# Reading a minibinder's interface with a ChrR-like cupin

The target is a ChrR-like cupin domain-containing protein from Bacillales.

Target sequence: MNLEAKEFIKILKDNEQLWNDSELVGSKIKSYWGNEDEKEVFIAKFAPDTFVPLHDHPGREFTYVLKGEMRVNNKEFYTGDFLTAGPGDCHEILFVKETVCLIITEKNIQFIN

Starting binder sequence: MSARRLRQFRIFLRAQLEHIARKFGPRAEGDVAYLMRLLARADNGRQFRRLARMIERVWRKYRRQ

Structure prediction before any mutation:
């Protein structure tokens, strides 16, 4: 039997990543991974008082608060808290302090009028 | 930017202006009305990104008062 091992590793060192502007006013991102199907893994930094308007989640989204404080529909989340949202979980977000989140999305969020 | 993404960006920017209006009330009314008119005429990514920066400046102006 001839075994061939392929190693698929992507290693990203934080000190080699730059904060980039995003379309979301008040935020910057460090993108770690993404594909053509809208799946993304990134860290986002939100300035105090940044507002994310009411939106839905066509795919599952996972958010871990690395640092800070945010309010999702009237519930407070702090450093170490976790949020997951899927289709029909509509909410808005106000960032009370500078907040850094690890975010994993299966699809881009959709803003609701 | 695709047509779908432009629609999403427009919804986002409109919601930002509505949020400013709710939070700051009549004192921001002029700035919000002006930017709403610019948003109504915008039709490309560069115009939307410029509007986003203008909206951020209006937010900071009233946040400090």

Every structure here is a computed model, so each effect on binding is a prediction rather than a measurement.

## Ala15Met

Ala15, in the binder's first helix, rests against the target's Pro53. What happens when a long, flexible methionine takes its place?

Predicted binding stays about the same, so the starting sequence remains the working design. Met15 keeps the contact with Pro53 and reaches the target's Leu54 and Ile112, while the binder's Gln16 and Ile55 pick up the target's Val25. There seems to be room here, but extra contact does not automatically bring a benefit.

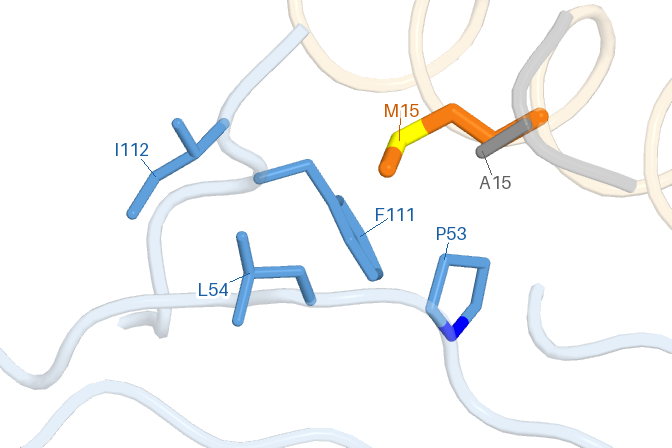
Ala15Met beside the target's Pro53, Leu54, Phe111 and Ile112, with the old side chain in gray, the new one in orange and target residues in blue. Dashes in these pictures mark polar contacts in a single prediction; the text goes by what most predictions agree on, which may be fewer bonds.

## Ala15Val

How does valine, shorter than methionine but branched, fare in place of the alanine that touches the target's Pro53?

This replacement is expected to hurt badly, and the mutant cannot be placed reliably on the target. Since methionine is tolerated, size alone is an unlikely cause. Valine branches right next to the backbone, which may crowd Pro53 or strain the helix.

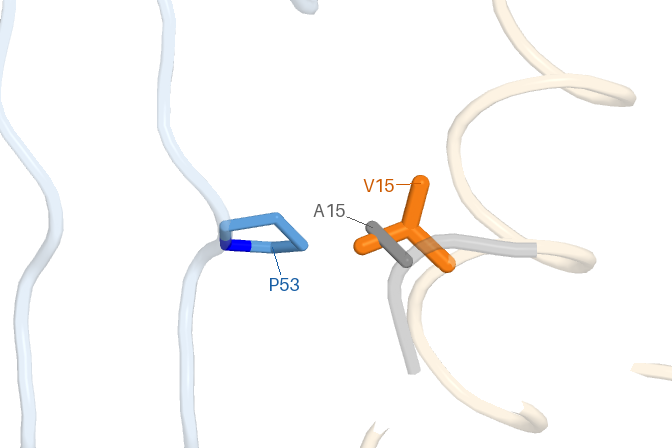
Ala15Val with the target's Pro53.

## Ile11Trp

One helical turn earlier, the binder's Ile11 lies against the target's Phe111. What does tryptophan's large double ring do opposite this aromatic residue?

The prediction is a large loss, and again no dependable bound arrangement emerges. With no contacts to inspect, the reason is a guess: the ring may be too bulky for the space beside Phe111.

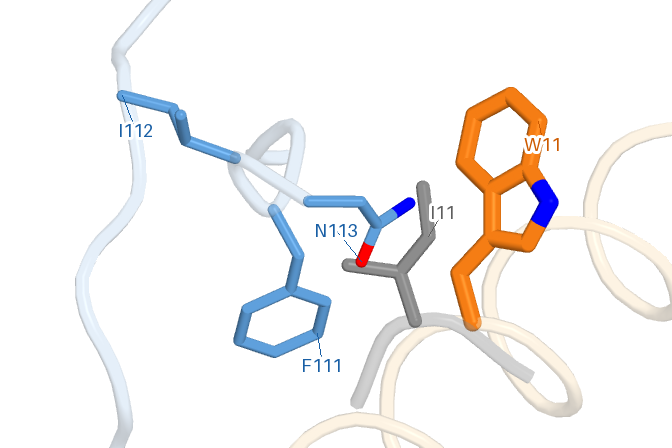
Ile11Trp with the target's Phe111, Ile112 and Asn113.

## Phe12Tyr

The binder's Phe12 nestles among the target's Leu24, Val25, Pro53 and Phe111. How does this nonpolar patch respond when tyrosine adds a hydroxyl to the ring?

It is expected to help greatly, and this mutant becomes the working design. Tyr12 keeps the phenylalanine's contacts and adds a hydrogen bond to the backbone of Val25. Even a greasy patch has polar backbone groups, and pairing with one probably fixes the ring in place while preserving its fit.

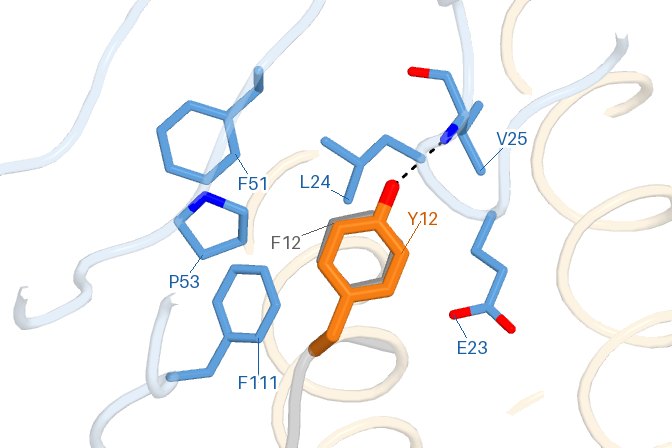
Phe12Tyr among the target's Glu23, Leu24, Val25, Phe51, Pro53 and Phe111.

## Gln16Leu

Gln16, a turn further along the binder's first helix, forms a hydrogen bond with the backbone of the target's Phe51. What follows from a leucine, whose side chain cannot make that bond?

The replacement is expected to help, and it joins Tyr12 in the working design. Leu16 sits against the target's Val25 and Phe51, while Tyr12 gives up its packing with Val25 but keeps its hydrogen bond. Covering these nonpolar side chains is apparently worth more than the glutamine's polar contact.

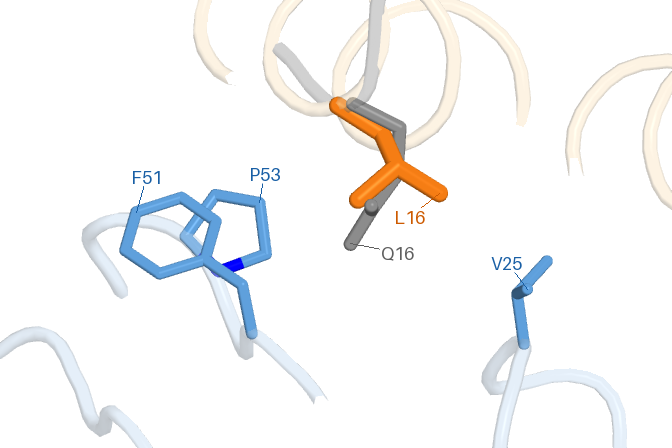
Gln16Leu with the target's Val25, Phe51 and Pro53.

## Lys23Arg

Near the end of the first helix, the binder's Lys23 only grazes the target's Asp49. Does it matter if arginine carries the positive charge instead?

It does: the change is expected to help, and the working design now holds Tyr12, Leu16 and Arg23. The new arginine forms a salt bridge with Asp49, probably because its longer side chain and broad charged tip meet the carboxylate more easily. The binder's third helix adjusts too. Trp59 gains a hydrogen bond to Asp49, and Arg63 trades its salt bridge with that residue for simple contact.

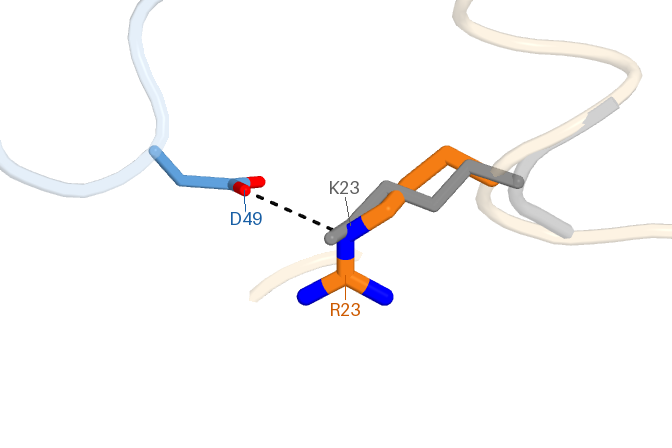
Lys23Arg with the target's Asp49.

## Gln8Arg

The binder's Gln8 leans on the target's Gln110 and hydrogen-bonds to the backbone of Phe111. What does an arginine do at this spot in the first helix?

Binding is expected to suffer greatly. Arg8 makes a salt bridge with the target's Glu23 and touches Asn108 and Phe111, but the backbone hydrogen bond is gone. The binder's Ile11 and Trp59 also lose touch with the target's Asn113 and Gly26, respectively. A new charge pair seems a poor substitute for the glutamine's precise fit.

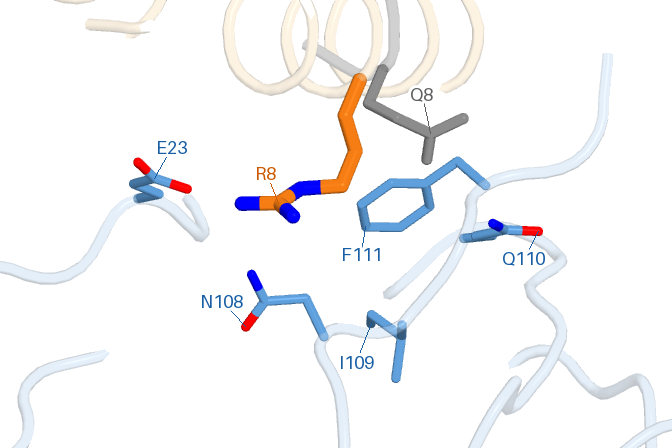
Gln8Arg with the target's Glu23, Asn108, Ile109, Gln110 and Phe111.

## Tyr34Glu

Tyr34 sits in the binder's second helix and has no lasting contact with the target. What comes of exchanging its ring for a negatively charged glutamate?

The models show no real difference, and the working design keeps its tyrosine. Glu34 also stays clear of the target, which probably explains why so marked a chemical change has so little effect.

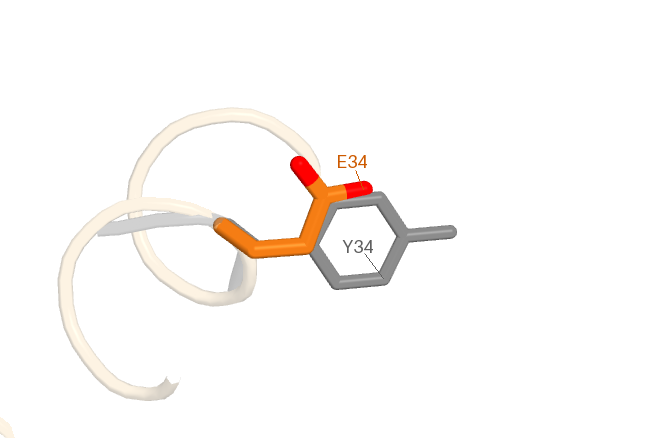
Tyr34Glu, with no target residue near enough to draw.

## Arg63Leu

Arg63, late in the binder's third helix, now lies against the target's Asp49 without forming a salt bridge. How does an uncharged leucine compare?

It is expected to make little difference and is not adopted. Leu63 still touches Asp49, and the binder's Trp59 shifts its packing from the target's Gly26 and Asp49 to Val25 and Phe51. With the binder's Arg23 already paired to the aspartate, a second positive charge appears dispensable.

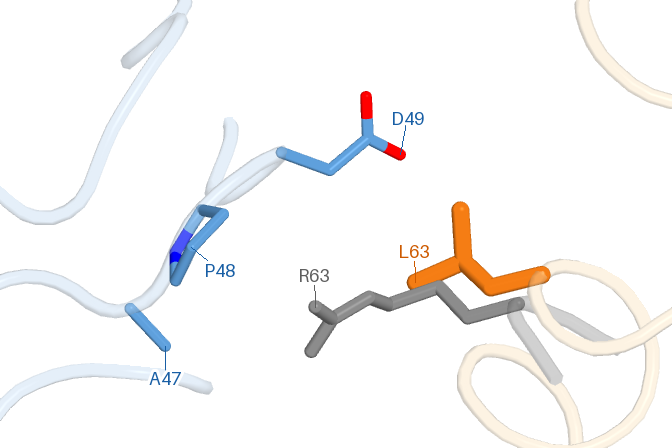
Arg63Leu with the target's Ala47, Pro48 and Asp49.

## Arg49Tyr

The binder's own Arg49, in the third helix, makes no sustained contact with the target. What changes with a tyrosine there?

Predicted binding is essentially unchanged, so the arginine stays. Tyr49 does reach the target's Glu23, lying against it and forming a hydrogen bond. The contacts do not explain the lack of gain, though a bond at the edge of an interface may merely replace one with water.

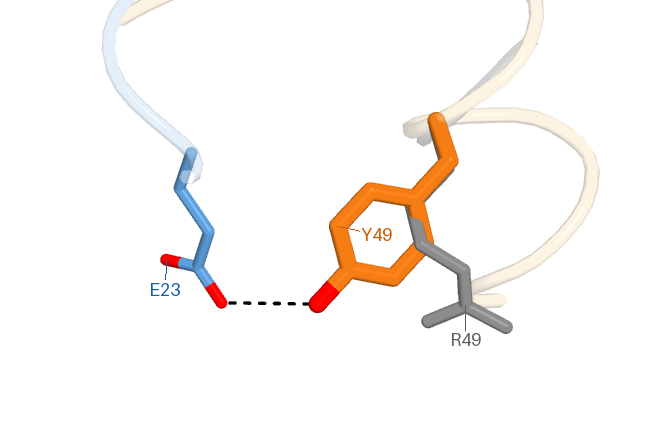
Arg49Tyr with the target's Glu23.

## Tyr12Val

The binder's Tyr12 touches the target's Leu24, Pro53 and Phe111 and hydrogen-bonds to the backbone of Val25. How does a compact, nonpolar valine serve in its place?

This is expected to hurt severely, and the models settle on no trustworthy complex. Valine has neither the ring nor the hydroxyl, so it probably leaves a gap at the center of the interface.

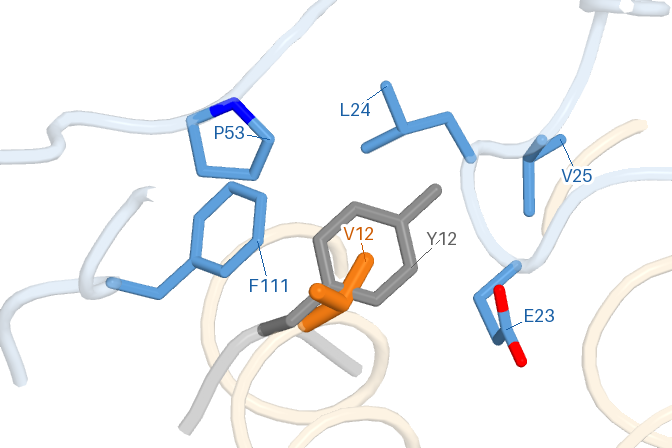
Tyr12Val among the target's Glu23, Leu24, Val25, Pro53 and Phe111.

## Arg60Lys

Arg60 follows Trp59 in the binder's third helix but has no consistent partner on the target. Does the choice between arginine and lysine matter here?

No appreciable effect is predicted, and the replacement is left behind. Lys60 finds no partner either, although Trp59 gains a contact with the target's Val25. Unlike binder position 23, this site seems to offer no acidic group that could tell the two side chains apart.

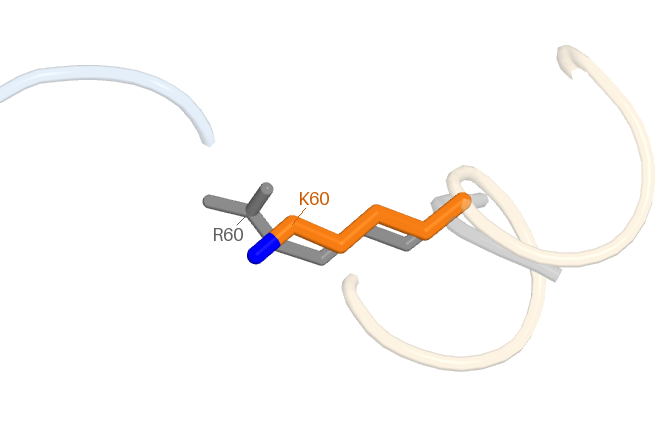
Arg60Lys, with no target residue within drawing range.

## Tyr12Leu

Leucine is larger than valine and a common filler of nonpolar pockets. How does it do in place of the binder's Tyr12, which meets the target's Leu24, Pro53, Phe111 and Val25 backbone?

It too is expected to hurt greatly. Leu12 still touches Leu24, Pro53 and Phe111, but the hydrogen bond to Val25 disappears, as does the one from the binder's Trp59 to the target's Asp49. Phenylalanine, valine and leucine all fall well short of tyrosine, which suggests that this site wants a hydroxyl held at the far end of a ring.

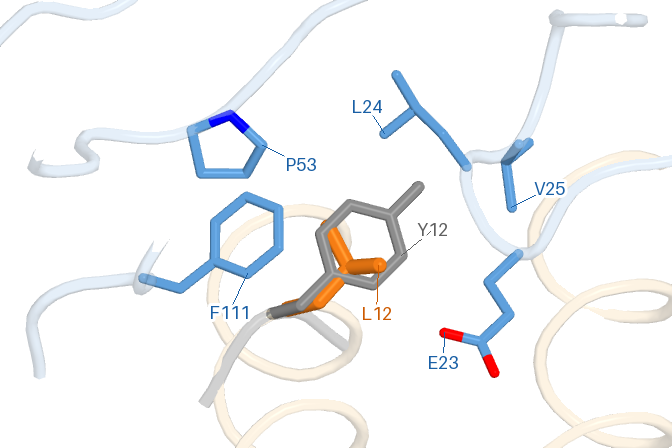
Tyr12Leu among the target's Glu23, Leu24, Val25, Pro53 and Phe111.

## Ala52Gly

Ala52, in the binder's third helix, just brushes the target's Val25. What happens when glycine removes its methyl group?

The computed outcome is level with the working design, which keeps alanine. Gly52 remains at the fringe of Val25, so the methyl group probably contributes little. Glycine often loosens helices, but no such cost is evident here.

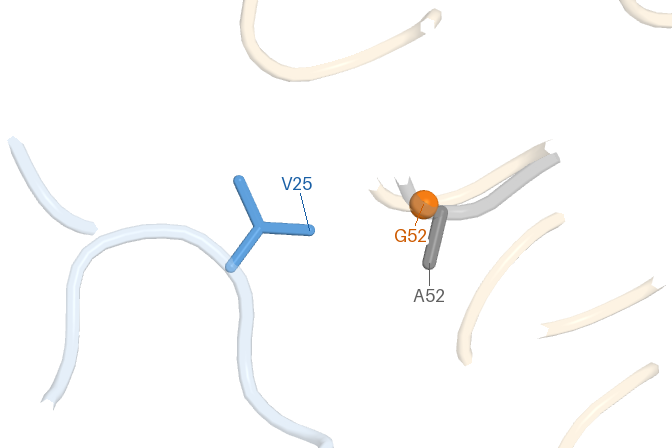
Ala52Gly with the target's Val25.

## Phe9Leu

In the binder's first helix, Phe9 lies against the target's Glu23. What is the effect of swapping the ring for leucine?

The swap is expected neither to help nor to hurt, and Phe9 is retained. Leu9 makes only faint contact with Glu23. A ring resting on a charged side chain apparently adds little, unlike the one at binder position 12.

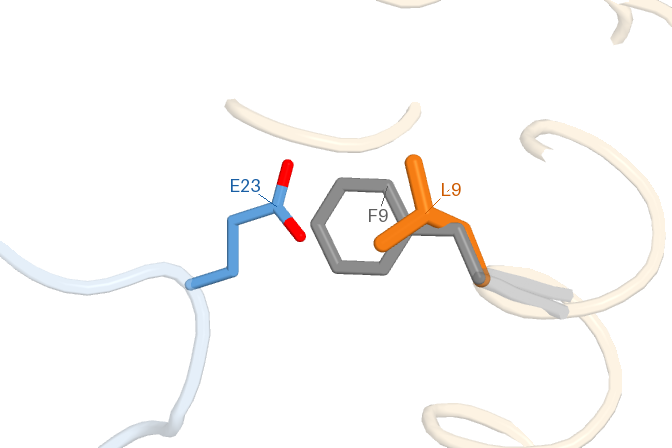
Phe9Leu with the target's Glu23.

## Ile11Pro

In the working design, Ile11 contacts the target's Phe111 and Asn113. How does a proline fare at this point in the first helix?

The replacement is expected to hurt. Pro11 still meets Phe111 but no longer reaches Asn113, and the binder's Trp59 loses the target's Gly26. Salt bridges that appear from the binder's Arg4, Arg5 and Arg63 do not make up the difference. Proline lacks the backbone hydrogen that a helix needs, so it may distort the binder's main binding element.

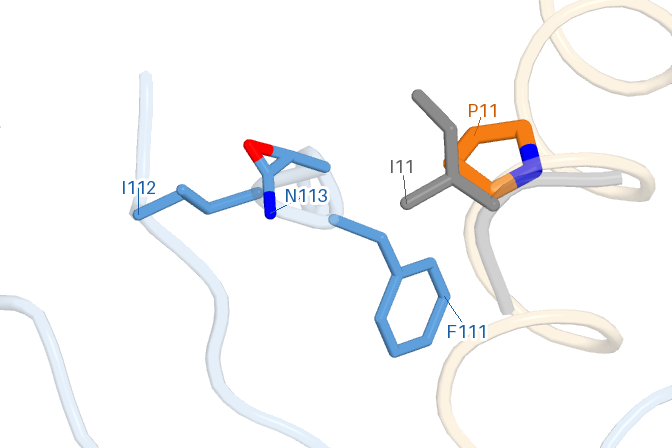
Ile11Pro with the target's Phe111, Ile112 and Asn113.

## Arg63Phe

What if the binder's Arg63, which rests against the target's Asp49, becomes an aromatic phenylalanine?

Modelled binding holds about steady, and the arginine is kept. Phe63 touches the target's Pro48 as well as Asp49, and the binder's Trp59 picks up the target's Val25. Arginine, leucine and phenylalanine all perform alike, suggesting a permissive position at the rim of the interface.

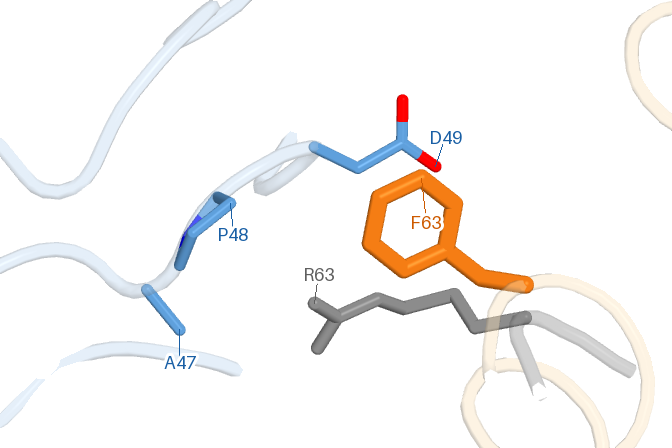
Arg63Phe with the target's Ala47, Pro48 and Asp49.

## Ile11Val

Valine is branched like isoleucine but one carbon smaller. How does it compare with the binder's Ile11 against the target's Phe111 and Asn113?

The two are predicted to bind about equally, so isoleucine stays. Val11 keeps both contacts and also touches the target's Ile112. Taken with tryptophan and proline, this suggests that the site suits a modest nonpolar side chain that leaves the helix intact.

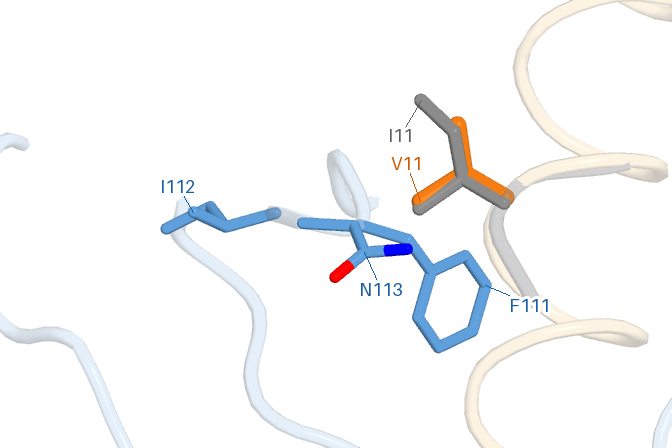
Ile11Val with the target's Phe111, Ile112 and Asn113.

## Gln8Val

The binder's Gln8 touches the target's Gln110 and hydrogen-bonds to the backbone of Phe111. What does a short, nonpolar valine do here?

It is expected to hurt, though less than arginine. Val8 only skims the target's Ile109, Gln110 and Phe111, and its side chain cannot form a hydrogen bond. Both replacements at this position lose the link to the Phe111 backbone, which points to that bond as the glutamine's likely contribution.

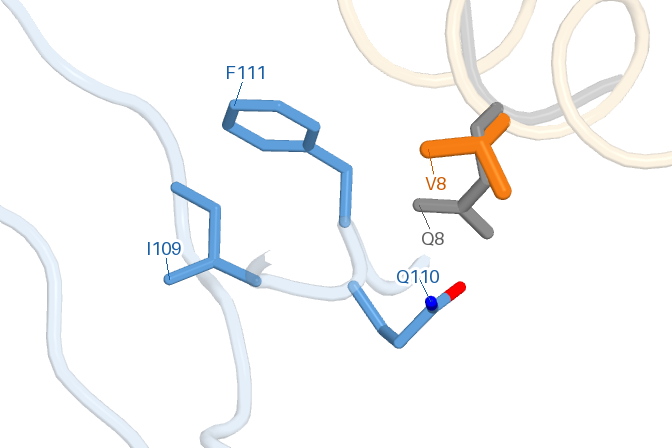
Gln8Val with the target's Ile109, Gln110 and Phe111.

## What this target wants from a binder

The best design overall carries Phe12Tyr, Gln16Leu and Lys23Arg. It is predicted to bind far better than the starting design, and its interface is modelled with confidence.

Final binder sequence: MSARRLRQFRIYLRALLEHIARRFGPRAEGDVAYLMRLLARADNGRQFRRLARMIERVWRKYRRQ

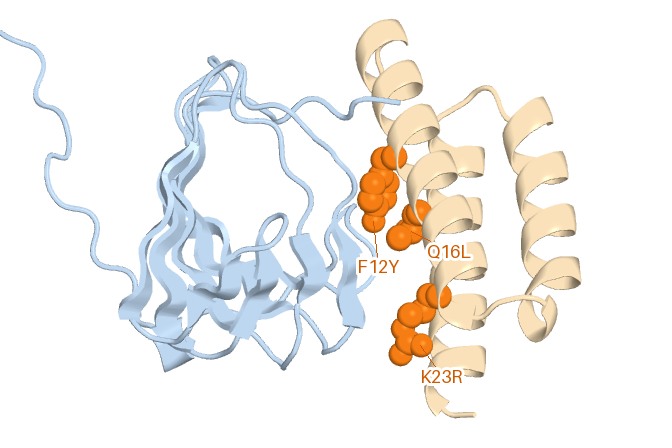
The whole final complex, with the target in pale blue, the binder in pale orange and the side chains that differ from the start as orange spheres.

The predictions favor an interface carried mainly by the binder's first helix. At its center they call for tyrosine at position 12, with the ring among the target's Leu24, Pro53 and Phe111 and a hydrogen bond to the Val25 backbone. Around it they favor glutamine at 8 for the Phe111 backbone, isoleucine or valine at 11 against Phe111, and alanine or methionine at 15 beside Pro53. Further along, they prefer a nonpolar leucine at 16 over the target's Val25 and Phe51, and arginine at 23 to pair with Asp49.

The binder's Arg5, His19, Glu56 and Trp59 also contact the target, but none is replaced, so their importance is untested. Binder positions 9, 34, 49, 52, 60 and 63 accept the replacements tried with little predicted effect.

The models argue against giving up the backbone hydrogen bonds made from binder positions 8 and 12, even for a new salt bridge or similar nonpolar contacts. They also disfavor a bulky tryptophan or helix-breaking proline at 11, and a branched valine at 15.